Researcher: The target is NrdH-redoxin from the Parcubacteria group, possibly one domain of it, and the site spans a helix and neighbouring loops. The binder is a nanobody, numbered sequentially rather than by antibody convention.

Target: MEQNKIEQKHKVIVYTTPTCPYCVTLKAFLDEHQIPYEHKDASDPQVQQEMFVKCQCFSVPVIDIDGKIIVGFNRQEICTALDIKE

Starting binder: QVQLVESGGGLVQPGGSLRLSCAASGFTFSKTFMSWVRQAPGEGFEWVSSISTDGSTADGDSAKGRFTTSRDDAKNTLYLQMSNLQPEDTGVYYCATMNFGAHGPEFDSWGQGTQVTVSS

Backbone model:
Amino acid sequence: MEQNKIEQKHKVIVYTTPTCPYCVTLKAFLDEHQIPYEHKDASDPQVQQEMFVKCQCFSVPVIDIDGKIIVGFNRQEICTALDIKE
Amino acid sequence: QVQLVESGGGLVQPGGSLRLSCAASGFTFSKTFMSWVRQAPGEGFEWVSSISTDGSTADGDSAKGRFTTSRDDAKNTLYLQMSNLQPEDTGVYYCATMNFGAHGPEFDSWGQGTQVTVSS
């Protein structure tokens, strides 16, 4: 008997640049766990202003999970925010 | 072509004040995050402060409470008002365009710098 999964609905926004290695790692992690996300390019000035308001930082990647801002690829914090067991 | 020209440096006694200016051209200044960065003799670069497109600032530990960063988008000019200067503030001060990076701010284009010397 297959159990129907309850779809986890998170609003996920990922801020990256094209050349950032940790940004590639973050996207690969989210894809592996089948987490849908909106991507925003942190080289865009309007995106930079949005990021500065949210995190008071100048770093990529940044991930916004339901309003919780995580700077960098912090696997443990991201898993906790997404309810992912390691 | 991006061009950044710093000015206003000089010799000042401890406790003194200086106002640095950075004239910008070759890019849309009003849509660009800007930074002040400094380098003491024989040392690496130290982030001093950054300013967003709406004029909100973020300051490094060295600048907090003593330095004020501002911008005048009509004149394409970035400013650093420094007060209560101490000998450890001696160095070359650079204006830079700033992007977000994997390890914090990355500085894309730089000026030639202006020397600040604090000596009794």

Modeller: All structures and outcomes here are predictions, so experiments might show something different. The binder starts with its three binding loops, CDR1 to CDR3, gathered around target Gln48, Gln49, Phe52 and Phe58. Every mutation is in the binder, and each trial builds on, and is compared with, the best design so far.

Researcher: Asp54 hydrogen-bonds to target Gln49, Ser56 grazes target Phe52, and Met98 rests against target Phe58. With asparagine in place of Asp54, lysine in place of Ser56 and tyrosine in place of Met98, do we lose affinity?

Modeller: Yes, predicted affinity falls sharply. No reliable bound structure emerges, so contacts cannot tell us which mutation is responsible.

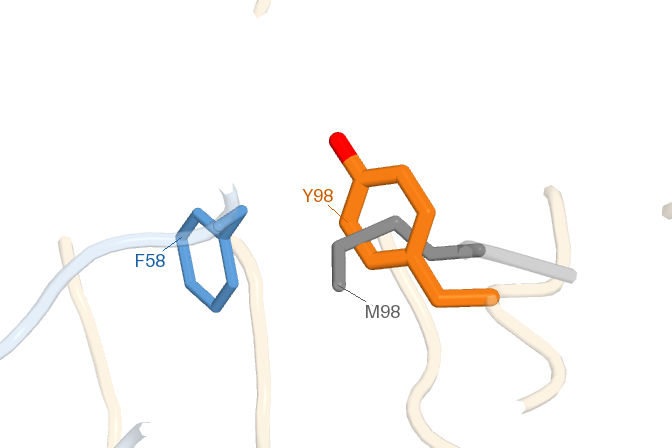
Tyrosine in place of Met98, overlaid on the earlier pose by target Phe58, with the old side chain gray, the new orange and the target blue. Each close-up shows one of several predicted models, with close polar atoms joined by dashes; the discussion ignores those that don't recur across predictions.

Researcher: Phe33 in CDR1 lies against target Gln48, Gln49, Phe52 and Phe58. How do you rate tryptophan in place of Phe33?

Modeller: Very harmful, most likely, and the binder's placement becomes uncertain. The larger double ring may not fit among those neighbours.

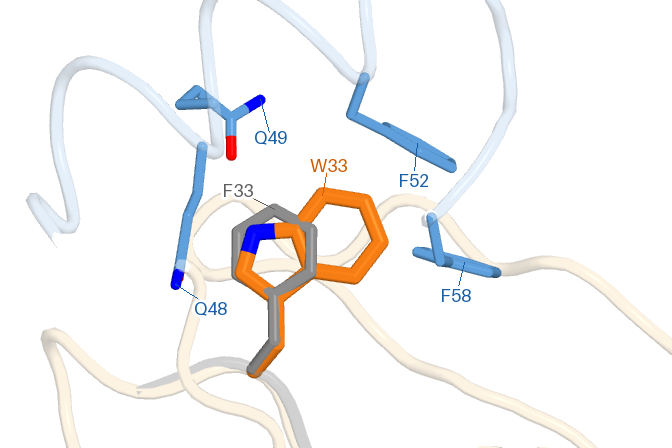
Tryptophan in place of Phe33, overlaid on the earlier pose by target Gln48, Gln49, Phe52 and Phe58.

Researcher: True or false: valine in place of Phe33 in that same cluster, with threonine in place of Ser56 near target Phe52, would cost some binding.

Modeller: True, much of the predicted binding is lost, with no dependable pose. Valine may be too short to replace the ring, though its effect is not isolated.

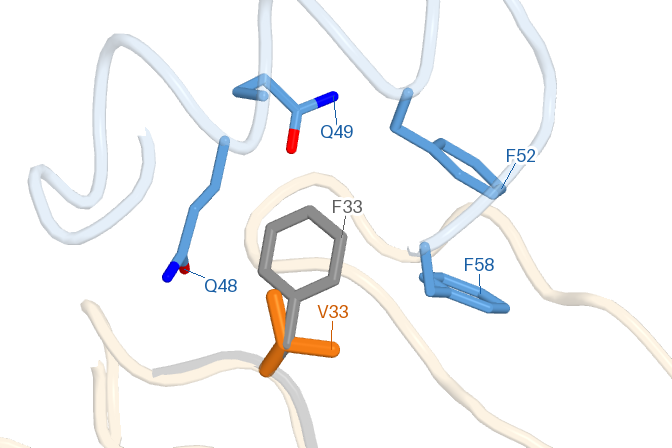
Valine in place of Phe33, overlaid on the earlier pose by target Gln48, Gln49, Phe52 and Phe58.

Researcher: Ser50 and Met98 touch target Phe58, while Gly101 forms backbone hydrogen bonds with target Phe58 and Val60. For tighter binding, is it worth synthesizing threonine in place of Ser50, tyrosine in place of Met98 and serine in place of Gly101?

Modeller: No, that variant is predicted to bind far worse. Its contacts are unresolved, but each mutation adds bulk near target Phe58, suggesting crowding.

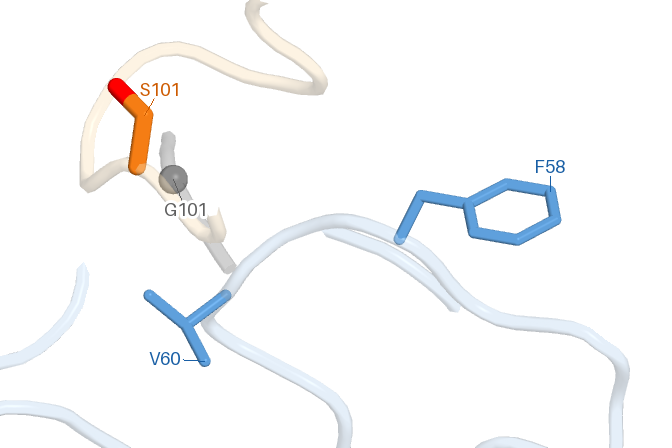
Serine in place of Gly101, with target Phe58 and Val60.

Researcher: Thr53 and Asp54 hydrogen-bond to target Gln49, and Pro105 leans on target Phe58. Would serine in place of Thr53, asparagine in place of Asp54 and valine in place of Pro105 be worth keeping?

Modeller: No, modelled binding declines, and the pose is unclear. Losing proline might loosen CDR3, but the other mutations could also contribute.

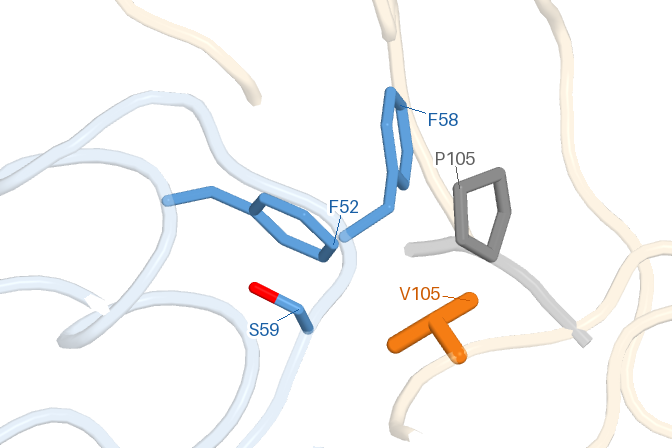
Valine in place of Pro105, with target Phe52, Phe58 and Ser59.

Researcher: Does leucine in place of Phe33, against the target's glutamines and phenylalanines, improve affinity?

Modeller: No, predicted affinity drops, though less than with tryptophan. The geometry is uncertain, but hydrophobic character alone seems insufficient: a flat ring of phenylalanine's size may matter.

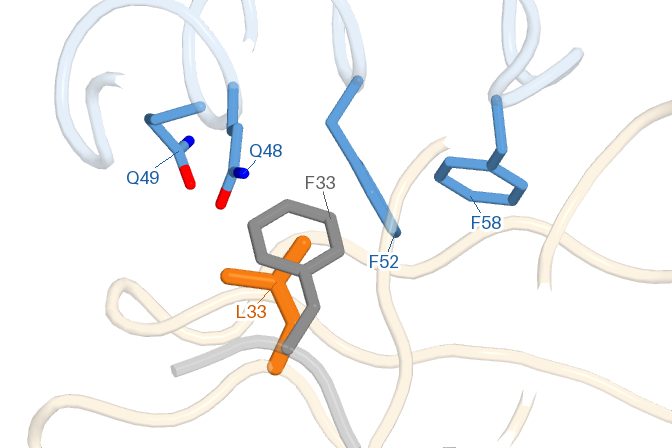
Leucine in place of Phe33, with target Gln48, Gln49, Phe52 and Phe58.

Researcher: Ser50 sits against target Phe58. If we put aspartate in place of Ser50, do we lose affinity?

Modeller: Yes, computed affinity falls steeply, leaving no trustworthy pose. Burying a negative charge beside an aromatic ring probably strips away its water without compensation.

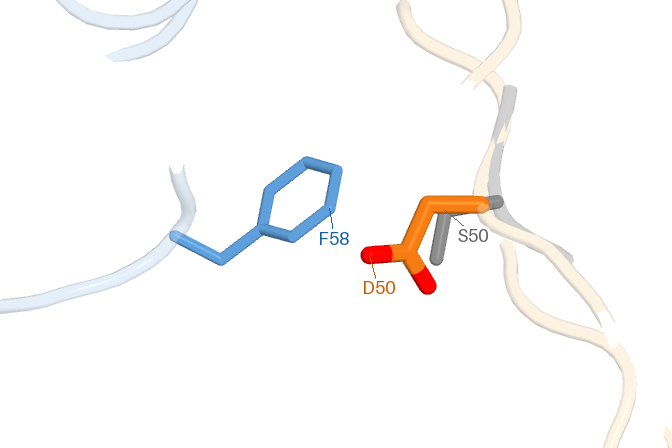
Aspartate in place of Ser50, overlaid on the earlier pose by target Phe58.

Researcher: Ser56 skims target Phe52, while Phe100 in CDR3 nestles among target Gln48, Met51, Cys57, Phe58 and Ser59. Rate phenylalanine in place of Ser56 with tryptophan in place of Phe100.

Modeller: Harmful, most likely. The new contacts are uncertain; tryptophan may overfill its space, but either mutation could be responsible.

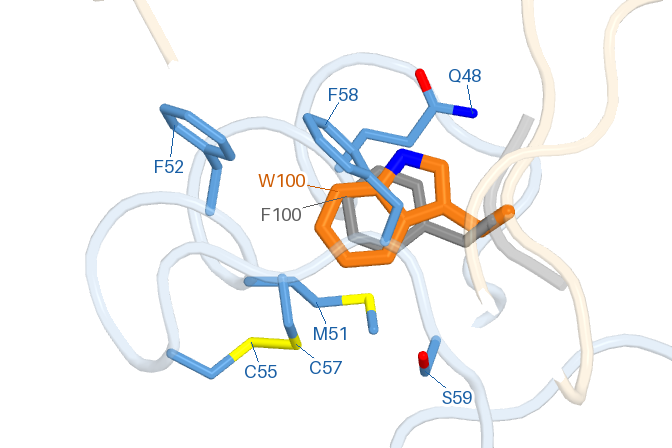
Tryptophan in place of Phe100, with target Gln48, Met51, Cys57 and Phe58.

Researcher: Binder Ser52 touches target Phe52, Thr57 just reaches it, and Gly101 pairs with the target backbone. True or false: glutamine in place of Ser52, isoleucine in place of Thr57 and leucine in place of Gly101 would cost binding.

Modeller: True, the predicted loss is large, with no settled pose. A side chain at position 101 might obstruct backbone pairing, though this trial cannot separate the causes.

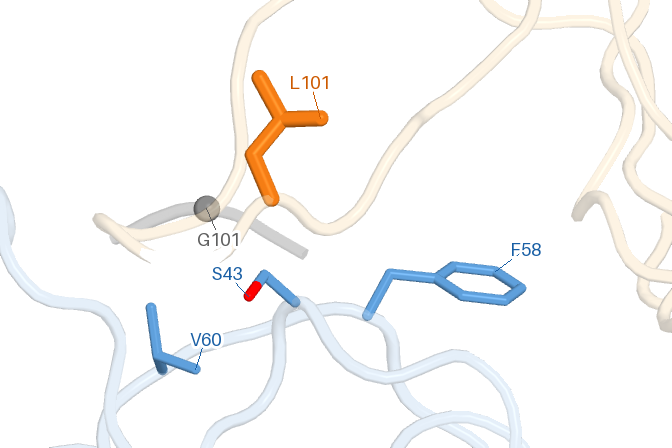
Leucine in place of Gly101, overlaid on the earlier pose by target Ser43, Phe58 and Val60.

Researcher: Is leucine in place of Phe100, the ring beside target Met51 and Phe58, worth synthesizing for tighter binding?

Modeller: No, it is expected to bind far worse and cannot be placed reliably. Leucine probably cannot reproduce the ring's broad, flat contact.

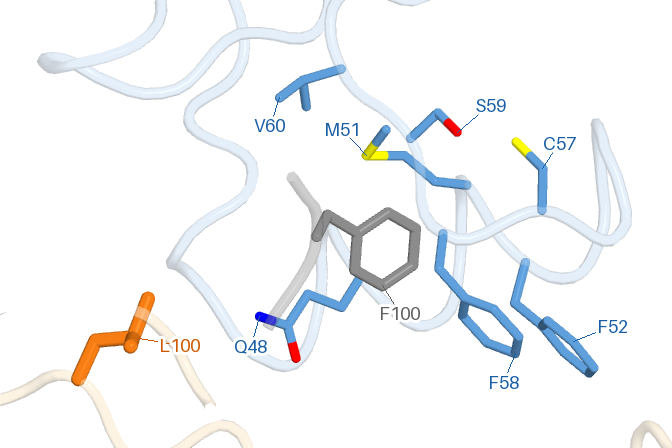
Leucine in place of Phe100, overlaid on the earlier pose by target Gln48, Met51 and Phe58.

Researcher: Ser56 brushes target Phe52, Met98 meets target Phe58, and Asn99 hydrogen-bonds to target Gln48. Would isoleucine in place of Ser56, tyrosine in place of Met98 and glutamine in place of Asn99 be worth keeping?

Modeller: No, predicted binding declines greatly, without a clear pose. Tyrosine may fit less easily than flexible methionine, but it has only appeared alongside other mutations.

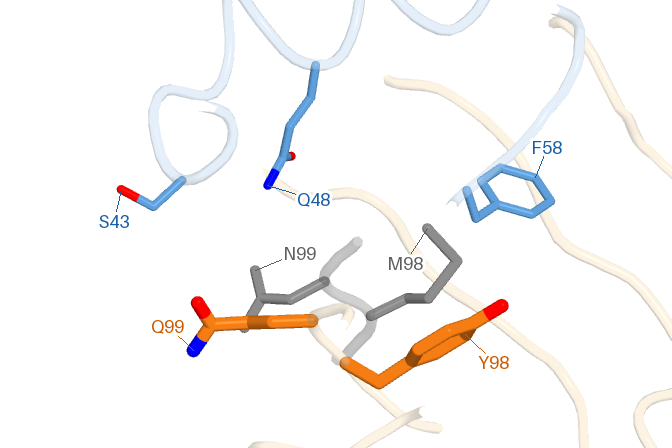
Tyrosine in place of Met98 and glutamine in place of Asn99, overlaid on the earlier pose by target Ser43, Gln48 and Phe58.

Researcher: Asp54 bonds to target Gln49, and Ala102 contacts target Tyr22. Does proline in place of Asp54, with glycine in place of Ala102, improve affinity?

Modeller: No, modelled affinity drops heavily, so we still hold the starting design. The pose is unresolved; proline restricts a backbone and glycine frees it, so either loop might change shape.

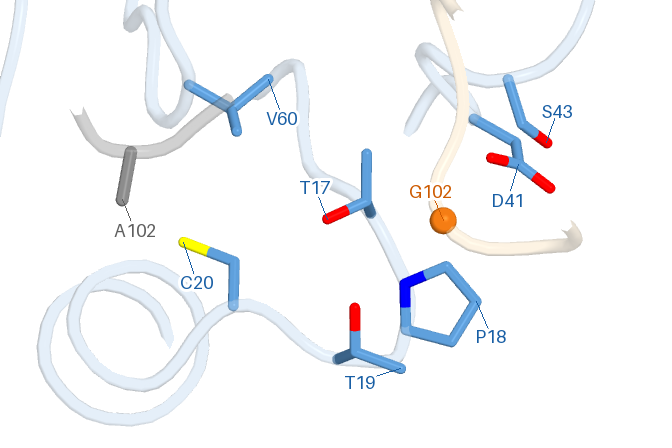
Glycine in place of Ala102, overlaid on the earlier pose by target Thr17, Cys20 and Val60.

Researcher: Lys31 hardly reaches target Pro45, and Ala58 touches target Phe52 and Phe58. With asparagine in place of Lys31 and lysine in place of Ala58, do we lose affinity?

Modeller: No, we gain predicted affinity, and both mutations carry forward. Asn31 settles against target Pro45. Lys58 keeps both ring contacts and hydrogen-bonds to the backbone of target Gln56. Lysine plausibly suits this spot because its hydrocarbon stem can line the rings while its amine reaches a carbonyl, though either mutation could supply the gain.

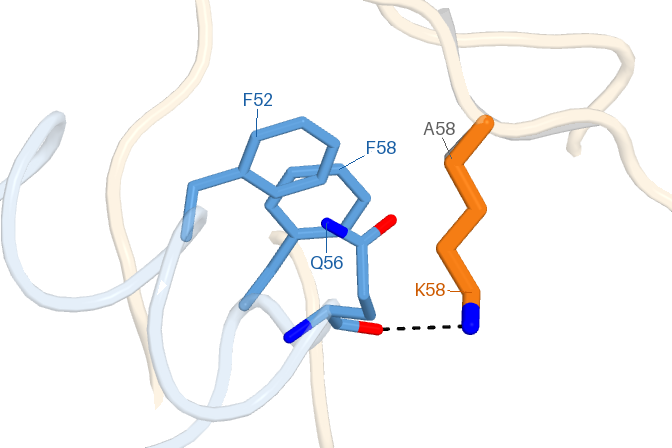
Lysine in place of Ala58, with target Phe52, Gln56 and Phe58.

Researcher: Binder Ser56 now rests against target Phe52. Rate leucine in place of Ser56.

Modeller: Beneficial, most likely, and it joins the best design so far. Leucine touches the same ring, probably offering it more nonpolar surface. Asp54 also switches to using its backbone to hydrogen-bond with target Gln49.

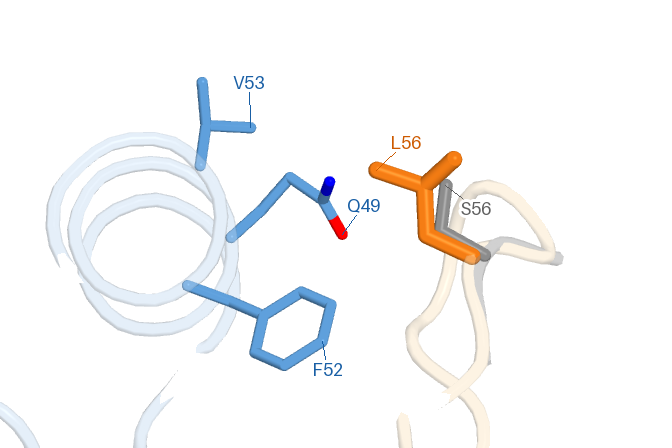
Leucine in place of Ser56, with target Gln49, Phe52 and Val53.

Researcher: Thr53 bonds to target Gln49 through both backbone and side chain, Thr57 grazes target Phe52, and Ala102 now skims target Val60. True or false: leucine in place of Thr53, alanine in place of Thr57 and serine in place of Ala102 would cost binding.

Modeller: False; predicted binding improves, and all three are kept. Leu53 retains the backbone bond and lies against target Pro45 and Gln49. Ala57 has no stable contact, and Ser102 only brushes target Cys20, Pro21 and Val60.

Elsewhere, Asn31 gains a hydrogen bond to target Gln46, and Asp54 returns to a side-chain bond with target Gln49. Ser52 loses a bond to that glutamine, and Leu56 loses its packing against target Phe52. Leucine's added surface at position 53 may outweigh those losses, but it is not tested alone.

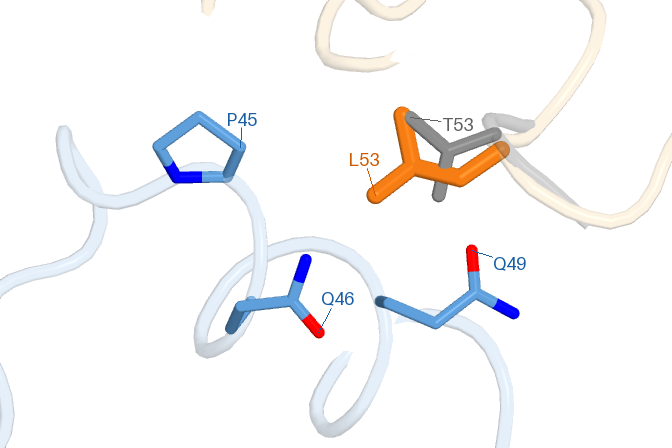
Leucine in place of Thr53, with target Pro45, Gln46 and Gln49.

Researcher: Asn31 engages target Pro45 and Gln46, and Ser52 adjoins target Phe52. Is methionine in place of Asn31, with phenylalanine in place of Ser52, worth synthesizing for tighter binding?

Modeller: No, it is predicted to bind far worse, with no credible pose. Methionine cannot replace asparagine's hydrogen bond, and the added ring may crowd the target's helix.

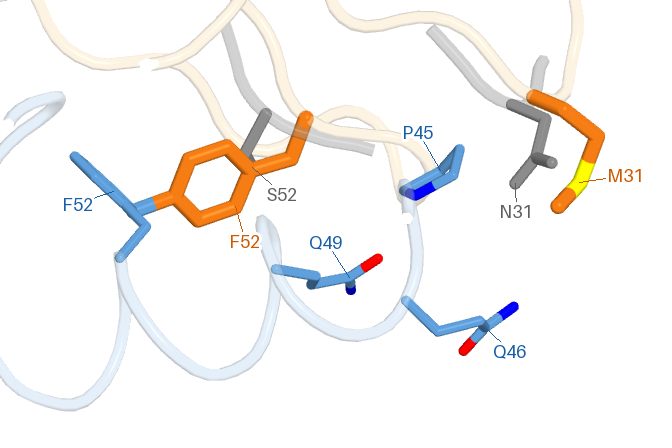
Phenylalanine in place of Ser52 and methionine in place of Asn31, with target Pro45, Gln46, Gln49 and Phe52.

Researcher: Ser52 and Pro105 contact target Phe52 and Phe58, respectively. Would aspartate in place of Ser52 and methionine in place of Pro105 be worth keeping?

Modeller: No, computed binding declines sharply. Both ring contacts persist, and Asp52 touches and hydrogen-bonds to target Gln49. Leu56 regains target Phe52 and Asn99 bonds to target Gln48, while Asn31 and Asp54 lose their hydrogen bonds. These exchanges do not readily explain so large a loss, though partly burying a charge could contribute.

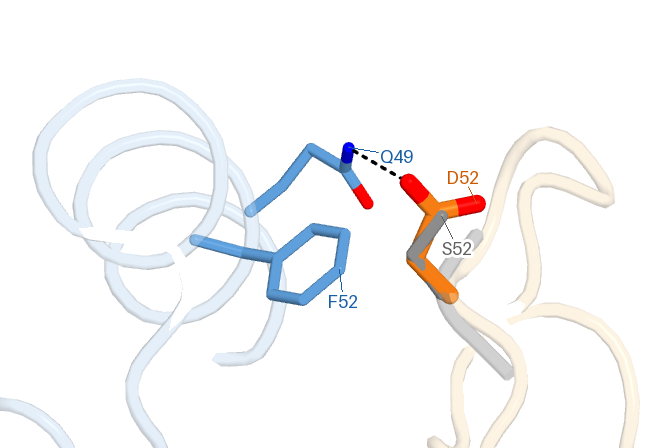
Aspartate in place of Ser52, with target Gln49 and Phe52.

Researcher: Gly101 still pairs with the backbone of target Phe58 and Val60. Does proline in place of Gly101 improve affinity?

Modeller: No, predicted affinity drops steeply. Pro101 only grazes target Phe58, Ser59 and Val60. The pairing disappears, as does Gly104's backbone bond to target Ser59, although Leu56 gains contact with target Phe52 and Phe100 with target Cys57. Proline lacks an amide hydrogen and adds bulk, which probably prevents the close approach glycine allows.

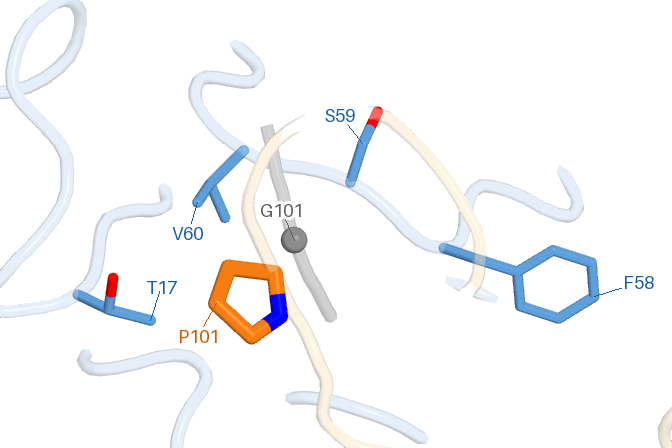
Proline in place of Gly101, with target Thr17, Phe58, Ser59 and Val60.

Researcher: Which design is best overall?

Modeller: The one carrying Asn31, Leu53, Leu56, Ala57, Lys58 and Ser102. Its predicted binding is far better than the starting design's, and its interface is modelled with confidence.

Final binder: QVQLVESGGGLVQPGGSLRLSCAASGFTFSNTFMSWVRQAPGEGFEWVSSISLDGLAKDGDSAKGRFTTSRDDAKNTLYLQMSNLQPEDTGVYYCATMNFGSHGPEFDSWGQGTQVTVSS

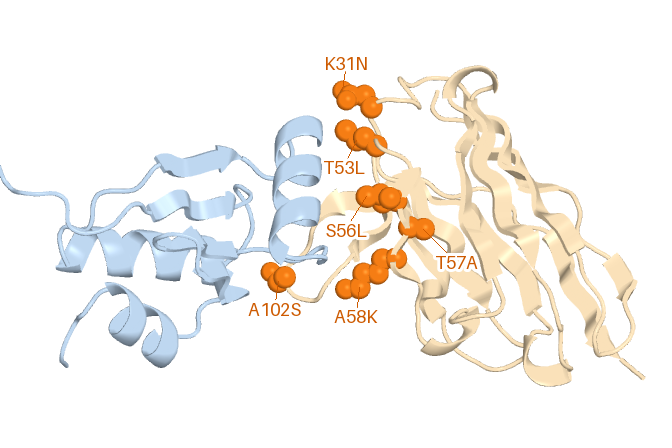
The final complex, with the target pale blue, the binder pale orange and the mutated side chains as orange spheres.

Researcher: What does this target want from a binder?

Modeller: The predictions favor a close fit around target Phe52 and Phe58. On the binder, that means phenylalanines at 33 and 100, with Trp47, Ser50, Met98 and Pro105 helping enclose target Phe58. They also favor glycine at 101 for backbone pairing, supported by Gly104's bond to target Ser59.

The predicted gains come around that core. Leucine at 56 helps on its own, although its contact later fades. As parts of combinations, the predictions favor a polar asparagine at 31, a nonpolar leucine at 53 and a long lysine at 58, while Asp54 keeps its bond to target Gln49.

They argue against resizing either binder phenylalanine, putting a negative charge at 50 or replacing Gly101. Larger residues at 52 and tyrosine at 98 also look unfavorable, though that evidence comes only from combined mutations.